Side-chain swaps in a nanobody against a DUF4160 protein

The target is a bacterial DUF4160 domain-containing protein.

Target sequence: MPEVCSFYGIKIVFYYRDHLPPHFHAIYGDDEATILIDDLALDDGWLPRRALRLVLEWAAIHQPELAQVWELARAQEPLGRIDPLE

Starting nanobody, numbered sequentially rather than by an antibody scheme: DVQLVESGGGLVQAGGSLRLSCAASGFTDDYVVSYWGRQAPGKGREWVSGISHSGSTTAYASSVKGRFTISRDNAKNTLYLQMNNLKPEDTALYYCARAAVIDTDGGLVTETHWGQGTQVTVSS

Here is the predicted structure of the unmutated complex.
Amino acid sequence: MPEVCSFYGIKIVFYYRDHLPPHFHAIYGDDEATILIDDLALDDGWLPRRALRLVLEWAAIHQPELAQVWELARAQEPLGRIDPLE
Amino acid sequence: DVQLVESGGGLVQAGGSLRLSCAASGFTDDYVVSYWGRQAPGKGREWVSGISHSGSTTAYASSVKGRFTISRDNAKNTLYLQMNNLKPEDTALYYCARAAVIDTDGGLVTETHWGQGTQVTVSS
């Protein structure tokens, strides 16, 4: 379960060969949410309000990188890292 | 009611410049991010540029980096896109978008609002 970024106690994770539509997982403590990459929308799960806001802020400025990592994960290739939220 | 209204599009010759504006109204303080996207005829939507709520972090698609500059004026609740050295490939409907976290009866949800867009046409 590769982690591509972390910030403020939030981990951003991709699963290899995951199902469509393109998405990533955000983990904060015991909470986990799935975020759609194209829409930047909460798909499944739950995060506390502040954590969800930080994830959306981060995702919007890294959307092209998230889309690229999704394709790498689908192809089971090395994912690399994405810069954290400031 | 929530509205996003883009303006500043038009017809311009290759190498020219345009400045797009996106005025937002009806939003609460729950929005987290603003960005510009575009859609060329017969193609899917393409993310162009995003800016953090504070304005301190910006990002650009590789196809526009160095030519486009995103900015915001929080006092006017307005997002801008300065487009320089325009190319025919930049021809598209340009729209702004804003994502928010909203409280509902069923819990927290995300909500993305899109403007109707402003047409940019770059002639060779």
């Amino acid at each position: 379960m590769p982690e591509v970024c972390s910030f403020y106690g939030i981990k951003i994770v991709f699963y290899y060969r995951d199902h469509l539509p393109p998405h990533f997982h955000a983990i904060y403590g015991d909470d986990e949410a799935t975020i759609l990459i194209d829409d930047l929308a909460l798909d499944d799960g739950w995060l506390p309000r502040r954590a969800l806001r930080l994830v959306l802020e981060w995702a919007a400025i890294h959307q092209p990188e998230l889309a690229q990592v999704w394709e790498l994960a689908r192809a089971q290739e090395p994912l690399g890292r994405i810069d954290p939220l400031e | 009611d929530v509205q996003l209204v883009e303006s500043g599009g038009g017809l311009v010759q290759a190498g020219g410049s345009l400045r797009l504006s996106c005025a937002a109204s009806g939003f609460t303080d729950d929005y987290v991010v603003s960005y510009w996207g575009r859609q060329a005829p017969g193609k899917g939507r393409e993310w162009v540029s995003g800016i953090s709520h504070s304005g301190s972090t910006t990002a650009y698609a590789s196809s526009v980096k160095g030519r486009f500059t995103i900015s915001r004026d929080n006092a006017k609740n307005t997002l801008y896109l300065q487009m320089n050295n325009l190319k025919p490939e930049d021809t598209a409907l340009y729209y702004c978008a804003r994502a928010a976290v909203i409280d509902t009866d069923g819990g927290l949800v995300t909500e993305t609002h899109w403007g109707q867009g402003t047409q940019v046409t770059v002639s060779s």

Nothing here is measured; every structure and outcome is a prediction.

Which is predicted to bind more tightly, the Ser52→Pro + Ser56→Arg mutant or the starting nanobody?

Result: Neither; they look equivalent, so the start remains the running best. In CDR2, Pro52 keeps serine's contact with target Glu57 and adds Ile61, while Arg56 reaches the backbone of target Glu86. Elsewhere, binder Asp30 loses a salt bridge and Trp47 a hydrogen bond, perhaps cancelling those gains.

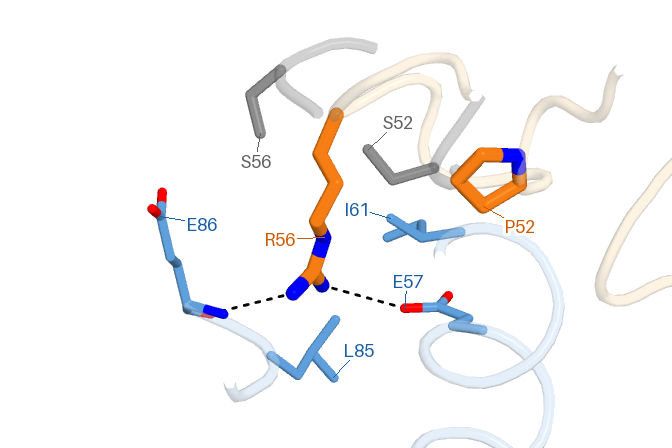
Ser52→Pro + Ser56→Arg near target Glu57, Ile61 and Glu86, with old side chains gray, new ones orange and target residues blue. Each close-up shows one of several predicted models, with close polar atoms joined by dashes; the text counts only contacts that most of the models share.

Good or bad for predicted binding: Tyr31→Trp + Val101→Lys?

Result: Bad. Val101 in CDR3 rests against target Leu52 and Arg53, but the mutant cannot be placed reliably. A positive lysine plausibly suits neither neighbor, though the tryptophan may share the blame.

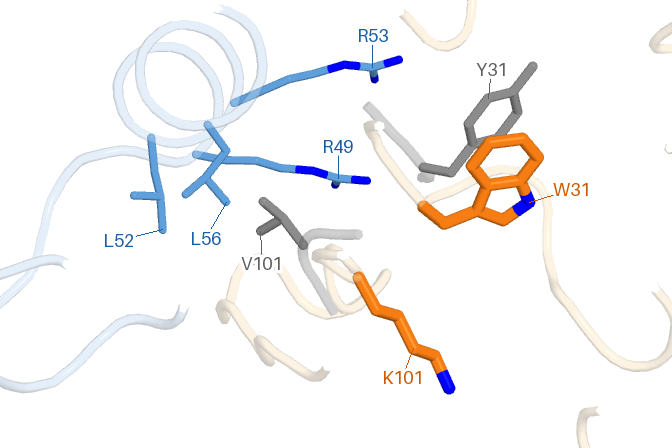
Tyr31→Trp + Val101→Lys with target Arg49, Leu52, Arg53 and Leu56.

If the running best acquires Ser52→Ile + Val101→Ile, which way does modelled binding move?

Result: Upward, and both swaps carry forward. One carbon larger than valine, Ile101 spreads beyond target Leu52 and Arg53 to Arg49 and Leu56, adding a backbone hydrogen bond with Arg49. Ile52 meets target Glu57 as serine does. Fuller nonpolar packing at 101 is a likely cause, but neither swap is tested alone.

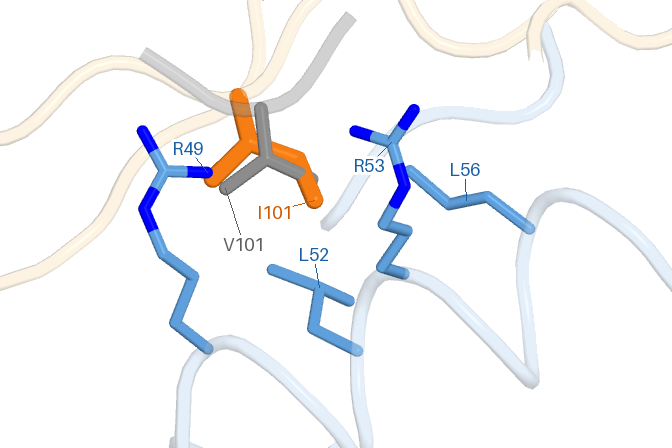
Val101→Ile beside target Arg49, Leu52, Arg53 and Leu56.

True or false: the Ile101→Thr + Thr112→Val mutant is predicted to bind less tightly than the running best.

Result: True. Of isoleucine's four target partners, the smaller, polar Thr101 keeps only Leu52. Val112 picks up target Ala41, apparently too little compensation.

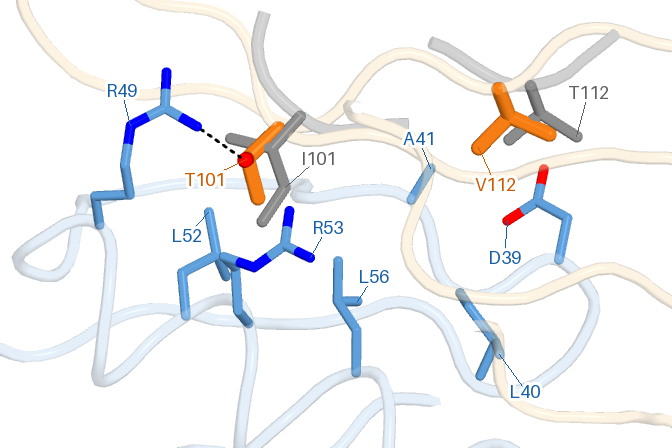
Ile101→Thr + Thr112→Val with target residues including Asp39, Ala41 and Leu52.

Compare the Val33→Ala + Thr57→Ser + Ala99→Leu mutant with the running best: which has the tighter computed binding?

Result: The mutant, which becomes the running best. Where Ala99 in CDR3 only grazes target Leu40, Leu99 lies against both Leu40 and Leu56. Ala33 eases away from target Ala60, and Ser57 retains target Ile61. Burying leucine against leucines probably helps, although the three swaps cannot be separated.

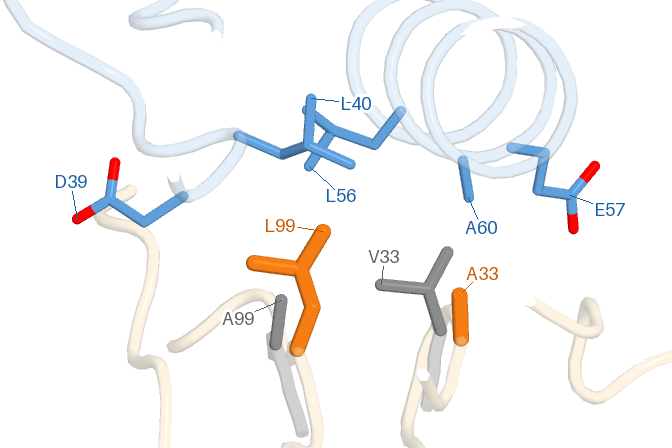
Val33→Ala + Ala99→Leu near target Leu40, Leu56 and Ala60.

Is Asp30→Ser + Ser54→Gly + Thr112→Ser good or bad for expected binding?

Result: Bad. Asp30 in CDR1 forms salt bridges with target Arg49 and Arg53, and neutral serine holds neither. The other two positions make only marginal contact before and after, so the missing charge is the likeliest cause.

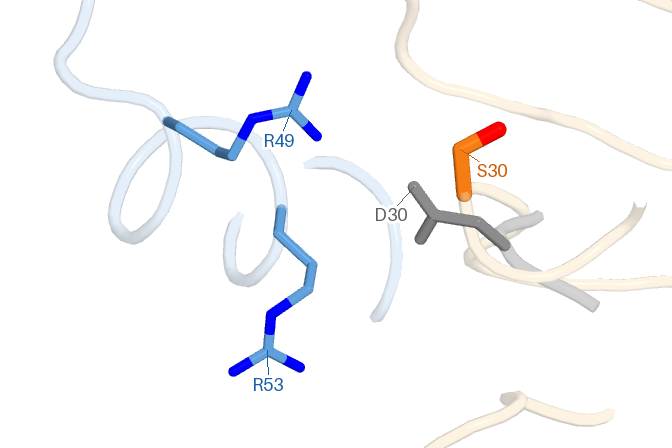
Asp30→Ser with target Arg49 and Arg53.

Suppose the running best takes on Ser57→Val + Ile101→His + Leu108→Val: where does predicted binding go?

Result: Sharply downward. Val57 and Val108 keep their predecessors' partners, but His101 loses target Leu56, and binder Thr110 stops packing against target Leu42. A flat, polar ring may fit this patch less well than isoleucine.

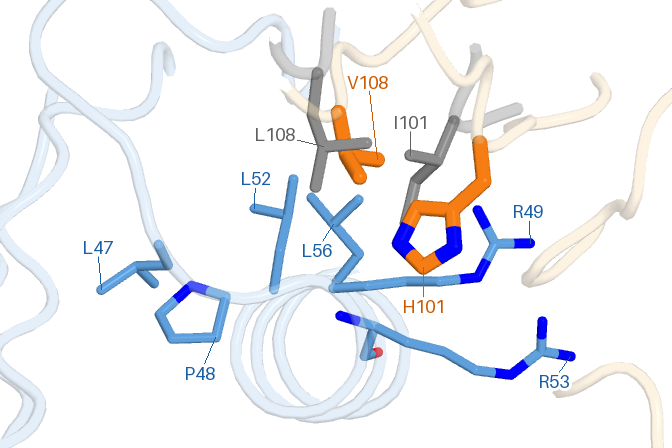
Ile101→His + Leu108→Val beside target Arg49, Leu52, Arg53 and Leu56.

True or false: Val32→Lys + Tyr35→Gln weakens modelled binding.

Result: True, and by a wide margin. Val32 sits against target Arg53, Leu56 and Glu57, while Tyr35 skims target Asp39. The mutant yields no dependable pose, so a poor fit for the long, charged lysine is only a guess.

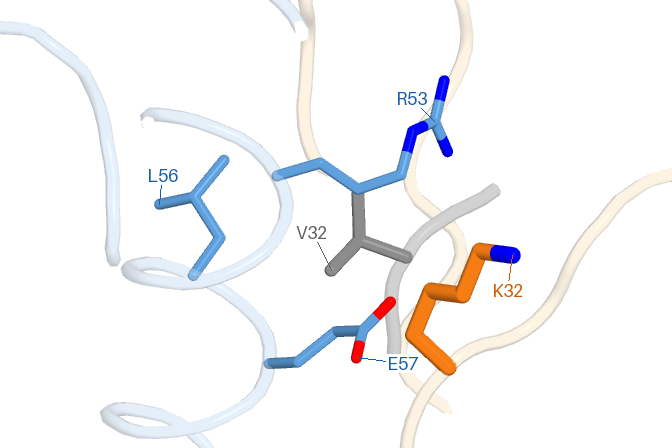
Val32→Lys with target Arg53, Leu56 and Glu57.

Which is expected to hold the target more tightly, the Tyr31→Glu + Leu99→Met mutant or the running best?

Result: Neither, and the running best stays. Binder residue 31 bonds to target Arg53 through its backbone, which glutamate also supplies. Met99, similarly long and nonpolar, preserves leucine's contacts with target Leu40 and Leu56 and adds Ala60.

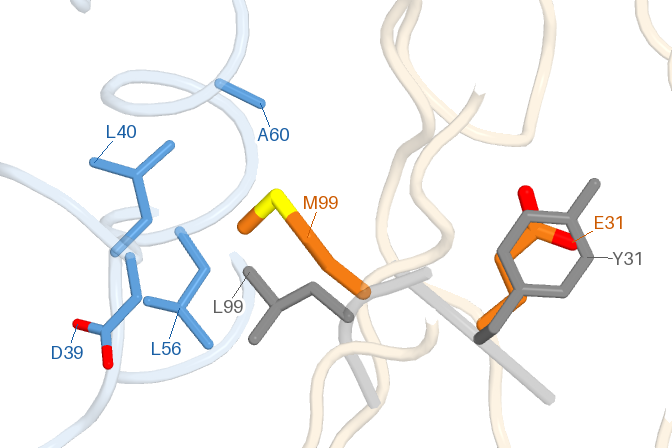
Tyr31→Glu + Leu99→Met with target Asp39, Leu40, Leu56 and Ala60.

Good or bad for computed binding: Ala100→Gly + Thr110→Ser?

Result: Good, and this mutant becomes the running best. Ser110 keeps threonine's hydrogen bond to the target backbone at Leu42, adds another at Leu40, and shifts its packing from Leu42 to Leu56. Binder Tyr35 and Trp47 also gain contacts, with target Gln63 and Ile61 respectively. Residue 100 has no lasting contact either way. The two smaller residues may let CDR3 settle more snugly.

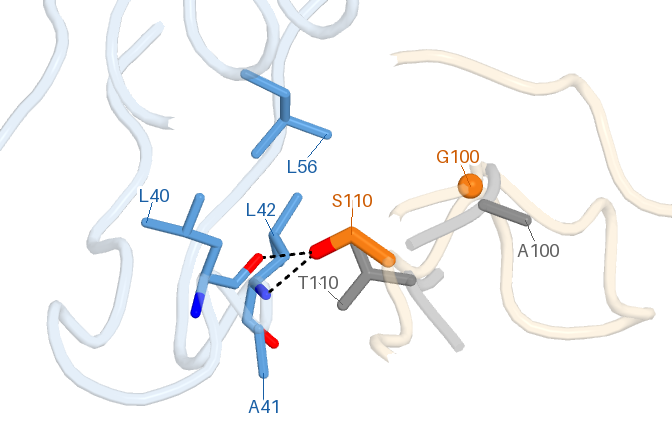
Ala100→Gly + Thr110→Ser near target Leu40, Ala41, Leu42 and Leu56.

If Ser56→Arg + Glu111→Leu is added, in which direction does predicted binding move?

Result: Probably nowhere, and the swaps are left behind. Neither position engages the target steadily before or after, which may be why the change in charge matters little.

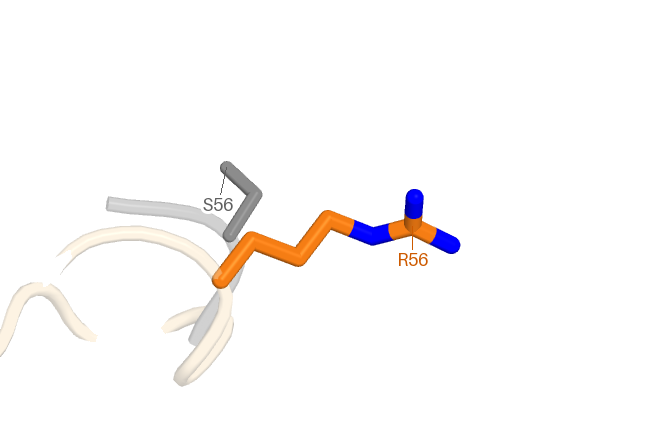
Ser56→Arg, with no target residue near enough to draw.

True or false: the Tyr31→Thr + His53→Tyr + Asp105→Arg mutant has weaker expected binding than the running best.

Result: False; it is roughly equal, and the running best stands. Thr31 preserves the backbone bond to target Arg53, residue 53 of the binder still just brushes that arginine, and residue 105 stays unengaged. Binder Asp30 loses its bridge to Arg53, perhaps offset by Val32 gaining contact there.

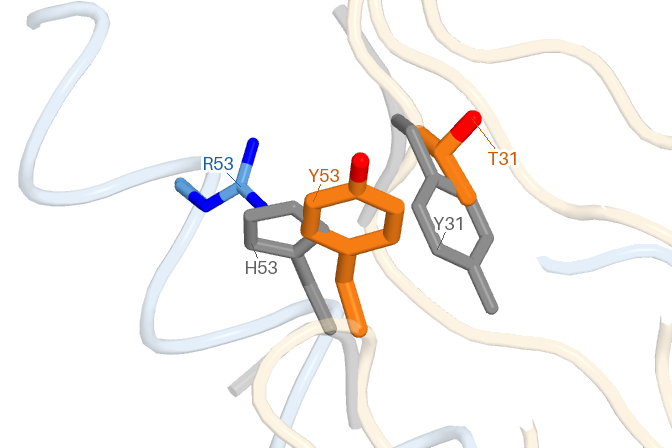
Tyr31→Thr + His53→Tyr beside target Arg53.

Compare the Tyr31→Asn + Ser110→Thr + Thr112→Ile mutant with the running best: which is predicted to bind more tightly?

Result: The running best. Asn31 and Thr110 reproduce the existing contacts. Ile112 still touches target Asp39 but lacks the hydroxyl with which threonine can bond to its backbone, a plausible though unisolated cause.

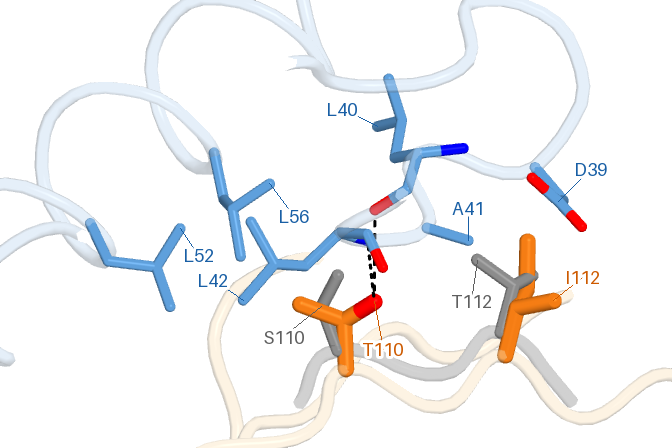
Ser110→Thr + Thr112→Ile near target Asp39, Leu40, Leu42 and Leu56.

Is Ala33→Leu + Leu99→Met good or bad for modelled binding?

Result: Very bad. Leu33 presses on target Ala60, which alanine hardly reaches, and binder Ser110 loses its hold on target Leu40 and Leu56. Met99 keeps leucine's contacts and is tolerated in an earlier mutant, so suspicion falls on crowding at 33.

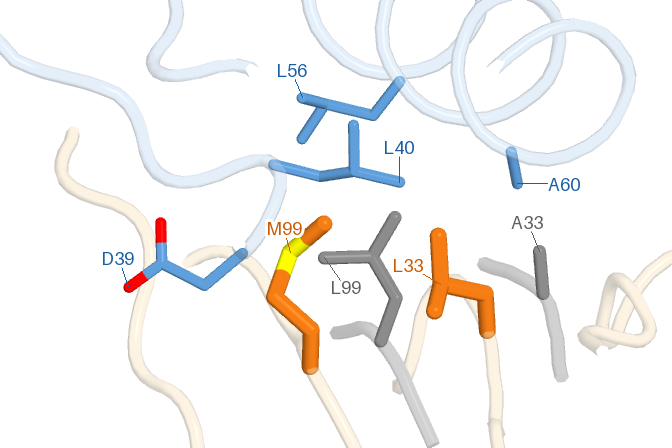
Ala33→Leu + Leu99→Met with target Leu40, Leu56 and Ala60.

Imagine the running best with His53→Tyr + Asp105→Ser: which way does computed binding shift?

Result: It stays flat, and neither swap is kept. Tyr53, like histidine, only grazes target Arg53, and Ser105 is as unengaged as aspartate.

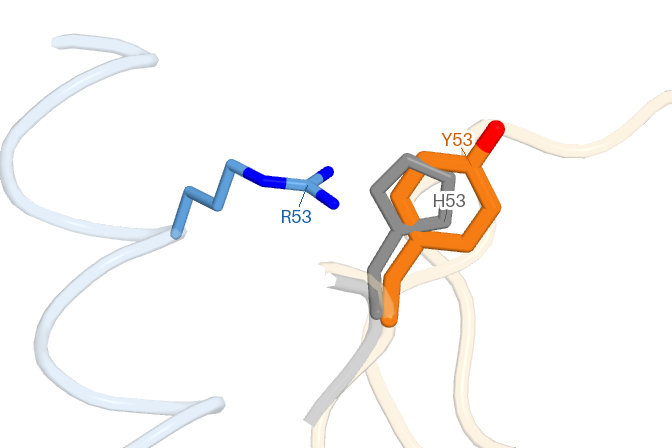
His53→Tyr next to target Arg53.

True or false: Val32→Trp + Ser57→Phe lowers predicted affinity.

Result: True, and greatly. Trp32 gives up valine's packing against target Leu56 and Glu57, and binder Asp30 loses both salt bridges. The bulky ring may displace CDR1. Phe57 gains packing against target Ile61 and Glu86, without rescuing the mutant.

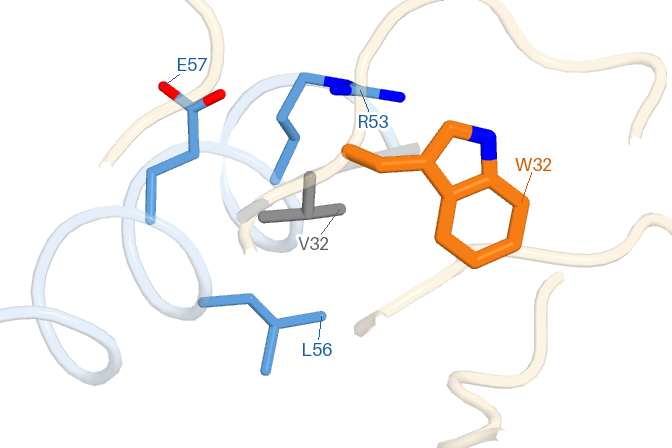
Val32→Trp with target Arg53, Leu56 and Glu57.

Which has the tighter modelled binding, the Leu99→Ala + Gly100→Gln mutant or the running best?

Result: The running best, by far. Ala99 no longer reaches target Leu40 and Leu56, and binder Ser110 also loses Leu56, probably leaving that nonpolar patch poorly covered. Gln100 adds no steady contact and may hinder the loop shape that glycine allows.

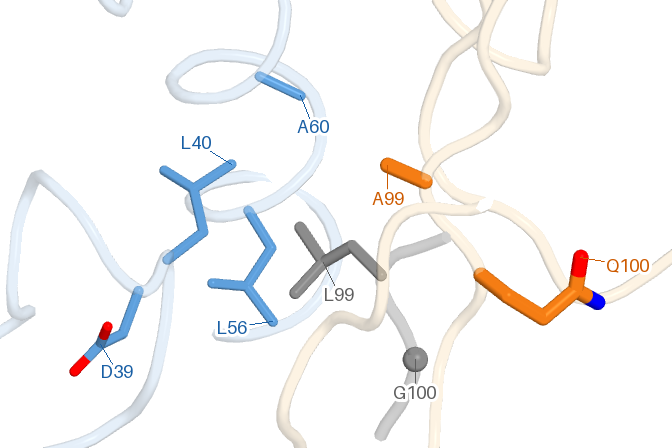
Leu99→Ala + Gly100→Gln near target Asp39, Leu40, Leu56 and Ala60.

The overall best carries Val33→Ala + Ser52→Ile + Thr57→Ser + Ala99→Leu + Ala100→Gly + Val101→Ile + Thr110→Ser. It is predicted to bind far better than the start, with a confidently modelled interface.

Final sequence: DVQLVESGGGLVQAGGSLRLSCAASGFTDDYVASYWGRQAPGKGREWVSGIIHSGSSTAYASSVKGRFTISRDNAKNTLYLQMNNLKPEDTALYYCARLGIIDTDGGLVSETHWGQGTQVTVSS

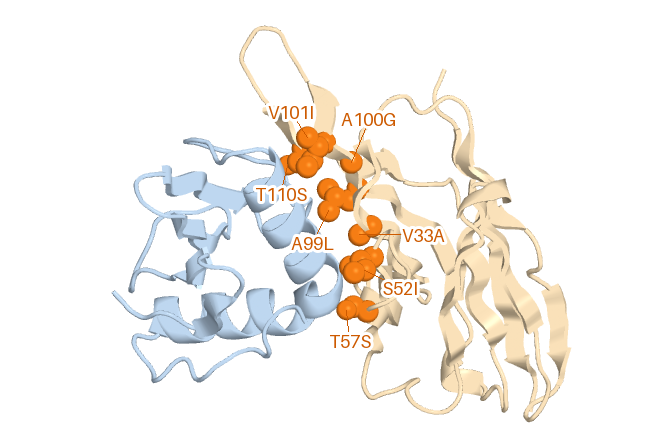
The final complex, with the target pale blue, the binder pale orange and side chains that differ from the start as orange spheres.

Against this target, the predictions favor nonpolar cover for its Leu40, Leu52 and Leu56, supplied by leucine or methionine at binder position 99, isoleucine at 101, leucine at 108 and valine at 32. Around that core, they favor acidic binder Asp30 and Asp103 facing the target's Arg49 and Arg53 patch, and hydroxyl-bearing Ser110 and Thr112 bonding to the target backbone at Asp39, Leu40 and Leu42. Binder Ile52 meets target Glu57, and framework Trp47, never varied, covers target Ile61, Gln63 and Pro64.

Small residues appear preferable at binder positions 33 and 100, while 53, 56, 105 and 111 seem tolerant of the swaps tried. The predictions argue against polar or charged side chains at 101, lysine or tryptophan at 32, shrinking 99, and removing the charge at 30 or the hydroxyl at 112. Because every mutant combines swaps, each of these preferences remains an inference.